The starting design is a 77-residue minibinder set against a WapI family immunity protein from Enterocloster aldenensis, or possibly one domain of that protein.

Target sequence: MEQHGGCGLGHGGCGDCIEGEAMILKGDNQEIELKVTGYEYPHPTKSYWDNNWLMLYCGKKFGGYTAANRLACFLTVELKRLHCLLEEFSSGRSDGFDWGGTEPNLAISMRRRQDVCTLDILCYLEDGEEMPGETEAFHKEASNGDIQLLKEFCMEALEQYPERNVGVR

Starting binder sequence: DEARELVRRFYESLEDDDPDLDPGAYERFYAGMREVYAAARKAFPTRKGRNAFMDEELPESDAILRRIDASQARRRR

Folding the sequences together gives this model.
């Protein structure tokens, strides 16, 4: 229901959309939850870089380990790029991609080999301070449903938080 | 300073590529941009300072990104 600029948890849609739910990807004893929650700086300025950082909520549940954070780690245009890569991959025009944001906190990779698709997500929850150690990657064989969830994550976020070029030029 | 030298090398590398004609240019642009930002992260302690540096030193980044975006959209057909 919530794939056309709409959001919310209810059936039937509405004109004043409720915030969309987080995307949840489930693997073998692993779960990642992602949601773009806004711009880092909601009031646009003449600075392209001020205007286009997106805030990401990321939650991880890996076995008994549970953690979450909010991070401004990629730009609107980088999310557009991720959507394009996903569309090329799902259409069969590519057999793999690697994507990462300007900050190193989130990286997503997909590969197709012998009609098996794999999804790998690396997410560091640290905001640039000391890293306690290597982080475990999310990994699964991706279904078409998983790919669709990723595409919807991108489109829903960009519908709510499009690229802003206010005052530029 | 080191960040400004990275910016100079980044612009020099872009002059040789046309992102509309070379699929690898998109990857090289983003890799270069991330490298410049990593240098800005070391040079400026605040996000605002880093953003100001990027706006000042990479004033064409939004135009380049829009060109890459448009090229990506054409390839989806």
């Amino acid at each position: 229901m919530e794939q056309h600029g709409g959001c919310g948890l209810g059936h039937g849609g509405c004109g004043d959309c409720i915030e969309g739910e987080a995307m949840i990807l489930k693997g073998d004893n692993q779960e990642i939850e992602l949601k773009v929650t806004g711009y880092e700086y909601p009031h646009p300025t003449k600075s392209y870089w001020d205007n286009n950082w997106l805030m990401l909520y990321c939650g991880k549940k890996f076995g008994g380990y549970t953690a979450a954070n909010r991070l401004a780690c990629f730009l609107t245009v980088e999310l557009k790029r991720l959507h394009c890569l996903l569309e090329e991959f799902s259409s069969g025009r590519s057999d793999g991609f690697d994507w990462g944001g300007t900050e190193p906190n989130l990286a997503i990779s997909m590969r197709r080999r012998q009609d098996v698709c794999t999804l790998d997500i690396l997410c560091y929850l640290e905001d640039g301070e000391e890293m306690p150690g290597e982080t475990e990657a999310f990994h699964k064989e991706a279904s078409n449903g998983d790919i669709q969830l990723l595409k919807e994550f991108c489109m829903e976020a960009l519908e709510q938080y499009p690229e802003r070029n206010v005052g530029v030029r | 300073d080191e960040a400004r030298e990275l910016v100079r090398r980044f612009y020099e590398s872009l002059e040789d590529d046309d992102p509309d004609l070379d699929p690898g240019a998109y990857e090289r642009f983003y890799a270069g941009m991330r490298e410049v930002y990593a240098a800005a992260r070391k040079a400026f302690p605040t996000r605002k300072g880093r953003n100001a540096f990027m706006d000042e030193e990479l004033p064409e980044s939004d135009a380049i990104l829009r060109r890459i975006d448009a090229s990506q959209a054409r390839r989806r057909r």

All structures and binding effects described here are computed, and none is measured. The binder's second helix runs past the target's R81, W49 and the loop carrying T102 and E103. Its third helix meets the target's E40, Y41 and the stretch from S47 to W53, while its fourth reaches the target's Y48, V77 and N165. Each round makes substitutions in the parent, the best design so far.

## Round 1: position 72

The first substitution is Q to E at binder position 72, in the fourth helix, where glutamine only grazes the target's C84 and E88. The variant is predicted to preserve affinity. Glutamate still brushes C84, and such a marginal contact probably leaves little to lose. The parent stays.

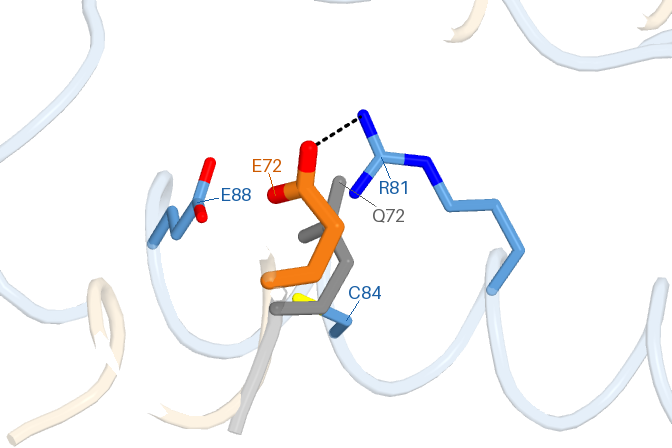
Q to E at position 72 near the target's R81, C84 and E88, with the old side chain gray, the new one orange and target residues blue. Here and below, any dashes link polar atoms that lie close in one sampled model; only those that persist from model to model count as bonds in the text.

## Round 2: position 51

N to D at position 51 alters a third-helix residue that rests on the target's W49 and D50 and hydrogen-bonds to D50 and W53. What this produces, in the prediction, is weaker binding. Aspartate retains similar contacts but puts a negative charge beside D50, a likely source of repulsion. The binder's Y37 also loses its hydrogen bond to the target's E103. The substitution is dropped.

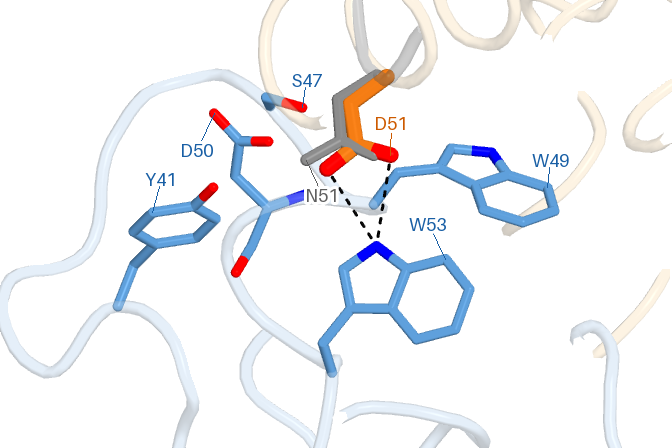
N to D at position 51, with the target's W49, D50 and W53.

## Round 3: position 30

Y to R at position 30 replaces a second-helix ring lying against the target's E78 and R81. Following this change, the binder is expected to bind about as strongly as before. Arginine reaches instead to the target's G100 and hydrogen-bonds to its backbone, perhaps offsetting the lost packing. Tyrosine stays.

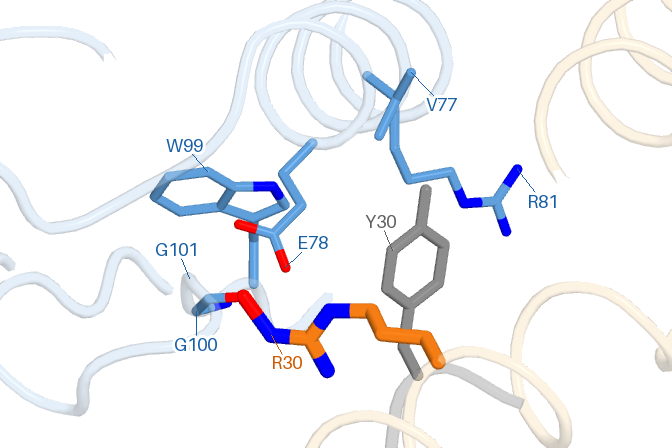
Y to R at position 30, with the target's E78, R81 and G100.

## Round 4: position 30

Y to E at position 30 removes the same ring from the target's E78 and R81. Modelled in complex, this variant seems no different as a binder. Glutamate forms a salt bridge with R81. The site apparently accepts either charge, each finding its own partner, and the parent is unchanged.

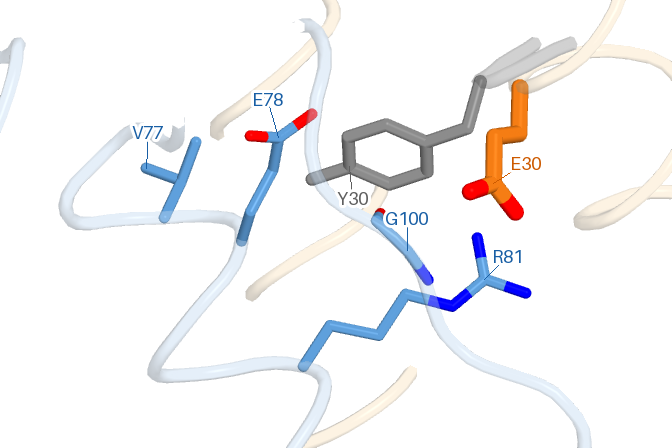
Y to E at position 30, with the target's V77, E78 and R81.

## Round 5: position 47

R to E at position 47 reverses a charge in the third helix. The arginine lies against the target's E40, Y41 and W53, forms salt bridges with E40 and E103, and hydrogen-bonds to the backbone of A72. In predicted binding, the variant falls far below the parent. Glutamate touches and hydrogen-bonds to Y41, but the salt bridges vanish and it faces the like charge of E40. This acidic patch appears to need a positive partner, and arginine is retained.

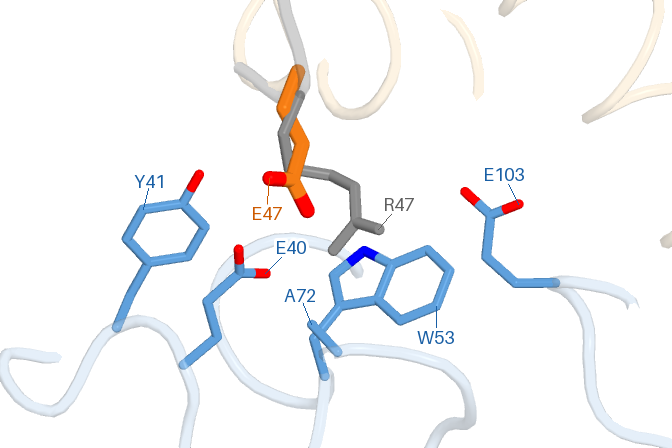
R to E at position 47, with the target's E40, Y41, W53, A72 and E103.

## Round 6: positions 41 and 72

R to K at position 41 accompanies Q to Y at position 72. The arginine, in the second helix, pairs with the target's E103, and the glutamine skims C84 and E88. As far as predicted binding goes, the pair is neutral. Lysine keeps the salt bridge, as its charge allows. Tyrosine settles against C84 and E88 and hydrogen-bonds to the latter, without evident net benefit. Neither is kept.

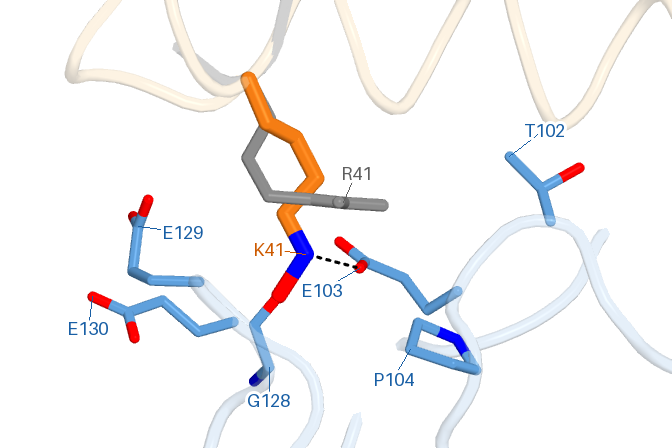
R to K at position 41, with the target's T102, E103 and P104.

## Round 7: positions 26 and 33

Y to E at position 26 and M to L at position 33 both fall in the second helix, where the old residues contact the target's R81 and W49, respectively. The variant is classed as likely to preserve affinity. Glutamate stays against R81 and adds a salt bridge, while leucine maintains the nonpolar contact with W49. Each plausibly fills its predecessor's role, and the parent stands.

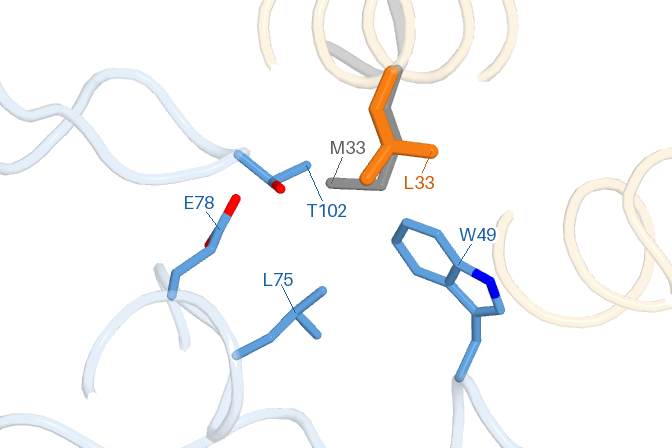
M to L at position 33, with the target's W49, L75 and E78.

## Round 8: positions 47 and 72

R to E at position 47 is combined with Q to P at position 72. The arginine bridges the target's E40 and E103, whereas the glutamine lies at the fringe of C84 and E88. The computed result is weaker binding. Glutamate again sits near E40, and proline makes no lasting contact. Round 5 suggests that the charge reversal suffices to explain the loss, although the contacts do not explain why it is milder here. Both are discarded.

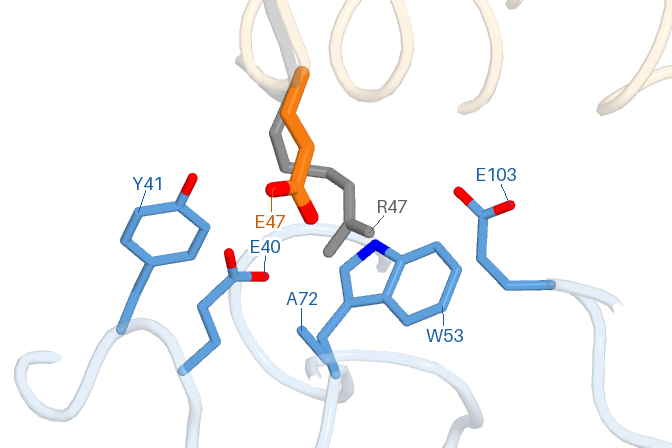
R to E at position 47, shown among the target's E40, Y41 and E103.

## Round 9: position 62

D to N at position 62 removes the charge from a fourth-helix residue resting on the target's Y48. Afterward, the binder is predicted to hold the target about as strongly as before. Asparagine, similar in shape, rests on the same ring, so the charge seems dispensable. The parent remains.

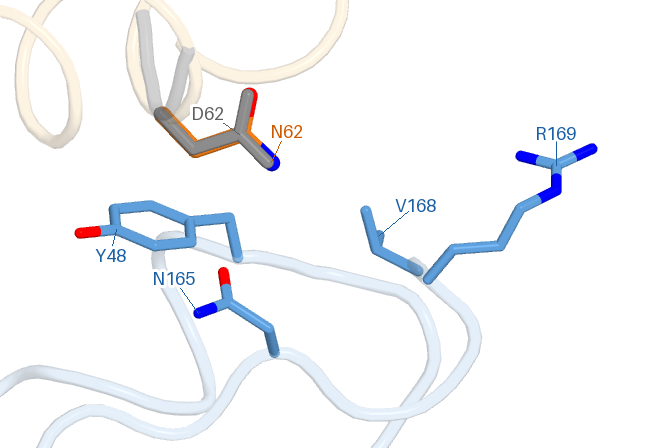
D to N at position 62, with the target's Y48 and N165.

## Round 10: positions 69 and 76

D to F at position 69 and R to H at position 76 alter the end of the fourth helix. The aspartate scarcely reaches the target's K80, and the arginine's backbone hydrogen-bonds to the target's R93. In the model, this variant binds much like the parent. Phenylalanine leans on K80 and histidine hydrogen-bonds to the target's E88, while the binder's D55 loses its bond to the backbone of the target's W49. Gains and losses may cancel, and neither substitution is adopted.

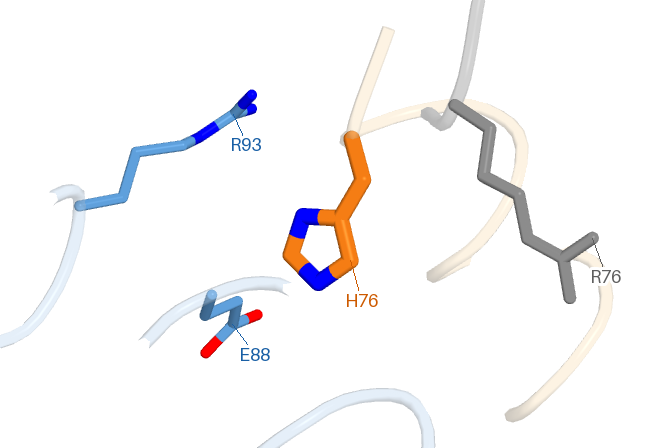
R to H at position 76, with the target's E88 and R93 and the old binder laid onto the new pose.

## Round 11: position 30

Y to F at position 30 removes the hydroxyl from the ring that contacts the target's E78 and R81. The variant outperforms the parent in predicted binding. Phenylalanine keeps those contacts and adds the target's V77, and the binder's M33 now reaches the target's L75. A wholly nonpolar ring probably fits this patch more closely than tyrosine or the charged residues tried earlier. This variant becomes the parent.

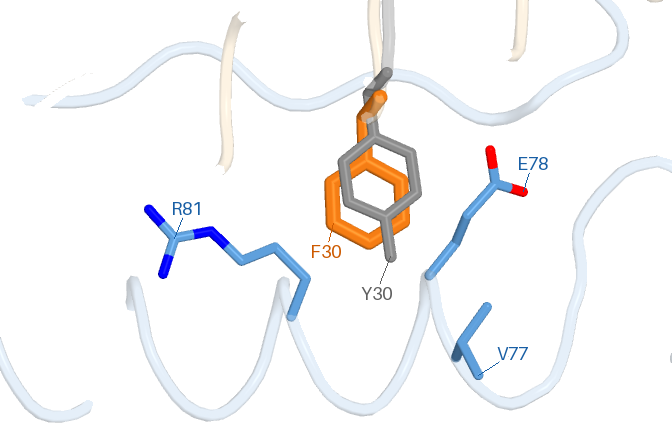
Y to F at position 30, with the target's V77, E78 and R81.

## Round 12: position 55

D to K at position 55 changes a third-helix residue that hydrogen-bonds to the target's S47 and to the backbone of Y48 and W49. For predicted binding, the substitution is strongly detrimental. Lysine gains a salt bridge with the target's D50, but the hydrogen bonds disappear, the pose shifts, and the binder's F30 and M33 lose packing. A short carboxylate can accept bonds from backbone amides, which lysine cannot, so aspartate probably holds the binder in register. It is retained.

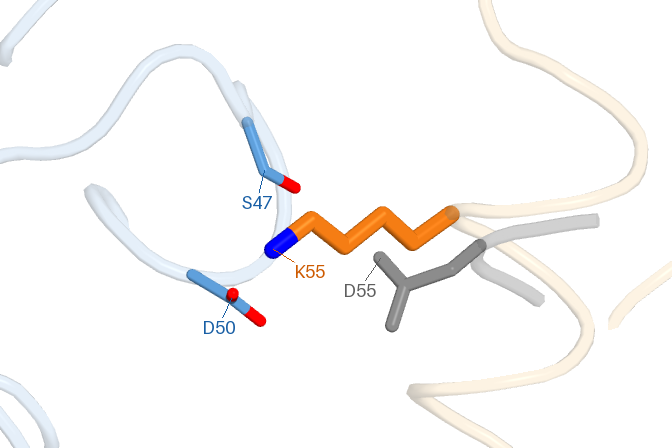
D to K at position 55, with the target's S47 and D50 and the old binder laid onto the new pose.

## Round 13: position 51

N to L at position 51 replaces the amide that hydrogen-bonds to the target's D50 and W53. The variant is predicted to lower affinity. Leucine lies against the target's W49 and W53 but cannot supply those bonds, and the binder's R47 loses its contacts with the target's Y41 and A72. Together with round 2, this suggests a site that needs a polar yet uncharged group. Asparagine stays.

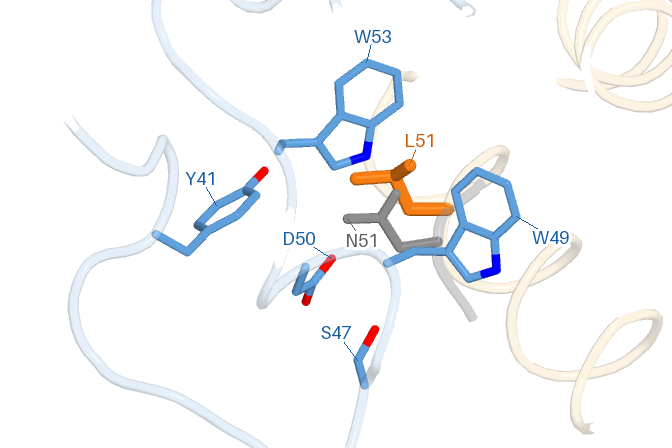
N to L at position 51, with the target's W49, D50 and W53.

## Round 14: positions 16 and 61

D to P at position 16 changes a loop residue with no stable target contact, and S to A at position 61 changes a fourth-helix residue that just brushes the target's Y48. What the pair produces is tighter predicted binding. Neither new residue steadily touches the target, so contacts do not explain the gain. Proline may stiffen the loop and alanine may favor the helix, but their effects cannot be separated. Both pass into the new parent.

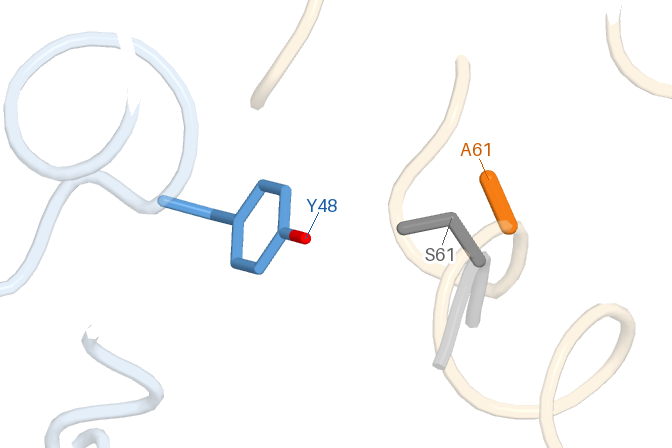
S to A at position 61, with the target's Y48.

## Round 15: positions 47 and 66

R to E at position 47 is paired with R to L at position 66. The first arginine bridges the target's E40 and E103, and the second, in the fourth helix, pairs with the target's E163 near the like-charged K80. Following these changes, the binder is expected to bind far more weakly. Glutamate once more faces E40, leucine finds no steady partner, and the binder's Y37 loses contact with E103. The reversal at 47 could account for this alone, leaving the effect of leucine unknown. Neither is kept.

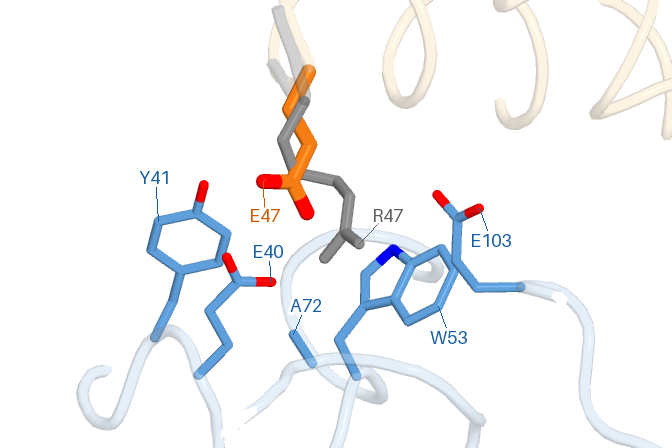
R to E at position 47, drawn with the target's E40, Y41, W53 and E103.

## Round 16: positions 60 and 62

E to D at position 60 and D to I at position 62 lie in the fourth helix. The glutamate makes no lasting target contact, and in this parent the aspartate sits near the target's similarly charged E163. Modelled with the target, the variant appears to be a stronger binder. D60 stays clear of the interface, while I62 packs against the target's Y48. Because removing the charge alone changed little in round 9, nonpolar packing is a plausible explanation, though neither substitution is isolated. Both are carried forward.

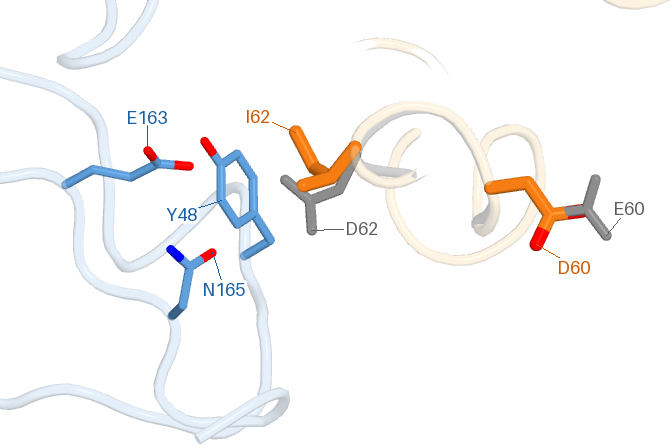
D to I at position 62 and E to D at position 60, with the target's Y48, E163 and N165.

## Round 17: positions 33 and 48

M to L at position 33 comes with K to R at position 48. The methionine now touches the target's W49, L75 and E78, and the third-helix lysine lies on the target's Y41 and pairs with D50. The variant roughly matches the parent in predicted binding. Arginine reproduces lysine's contacts, presumably because it too is long and positive. Leucine keeps only W49, from which the binder's D55 loses contact. The parent is unchanged.

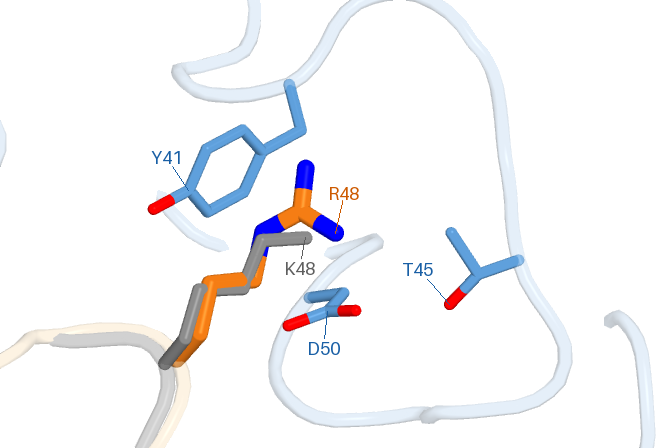
K to R at position 48, with the target's Y41, T45 and D50.

## Round 18: position 33

M to L at position 33 is made alone, replacing the side chain that spans the target's W49, L75 and E78. For predicted binding, it is neutral. Leucine again touches only W49, suggesting that this contact suffices. Methionine stays.

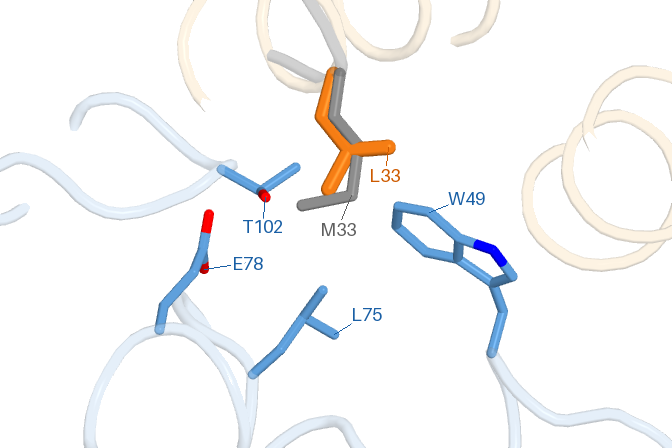
M to L at position 33, shown beside the target's W49, L75 and E78.

## The final design and the target's preferences

The best design is the round 16 variant, carrying P16, F30, D60, A61 and I62. It is predicted to bind far better than the starting design, with a confidently modelled interface.

Final binder sequence: DEARELVRRFYESLEPDDPDLDPGAYERFFAGMREVYAAARKAFPTRKGRNAFMDEELPDAIAILRRIDASQARRRR

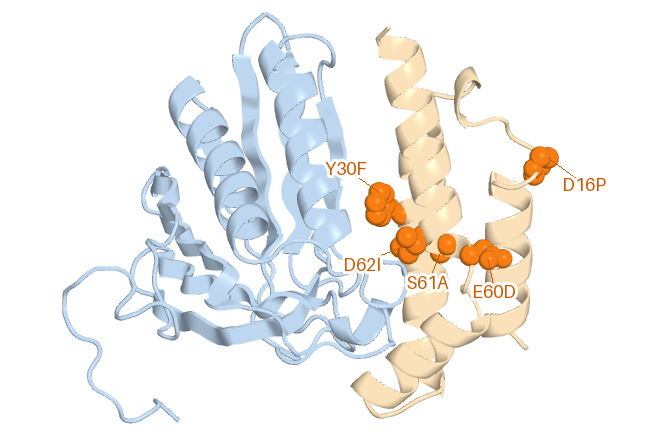
The whole final complex, with the target pale blue, the binder pale orange and side chains that differ from the start as orange spheres.

The predictions favor a polar core on the binder's third helix: arginine at 47 for the target's E40 and E103, asparagine at 51 for D50 and W53, and aspartate at 55 for S47 and the adjoining backbone. Binder positions 41 and 48 accept either lysine or arginine opposite the target's E103 and D50. The binder's Y37 and M54 cover the target's W49, although neither was varied.

Around this core, the predictions favor nonpolar packing, with phenylalanine at 30 against the target's V77, E78 and R81, and methionine or leucine at 33 against W49. Isoleucine at 62, on the target's Y48, is favored together with D60, as is the pairing of P16 and A61. Extra contacts from binder positions 26, 69, 72 and 76 bring no evident gain. The changes to avoid, by these predictions, are an acid at 47 or 51, a nonpolar residue at 51, and a long positive side chain at 55.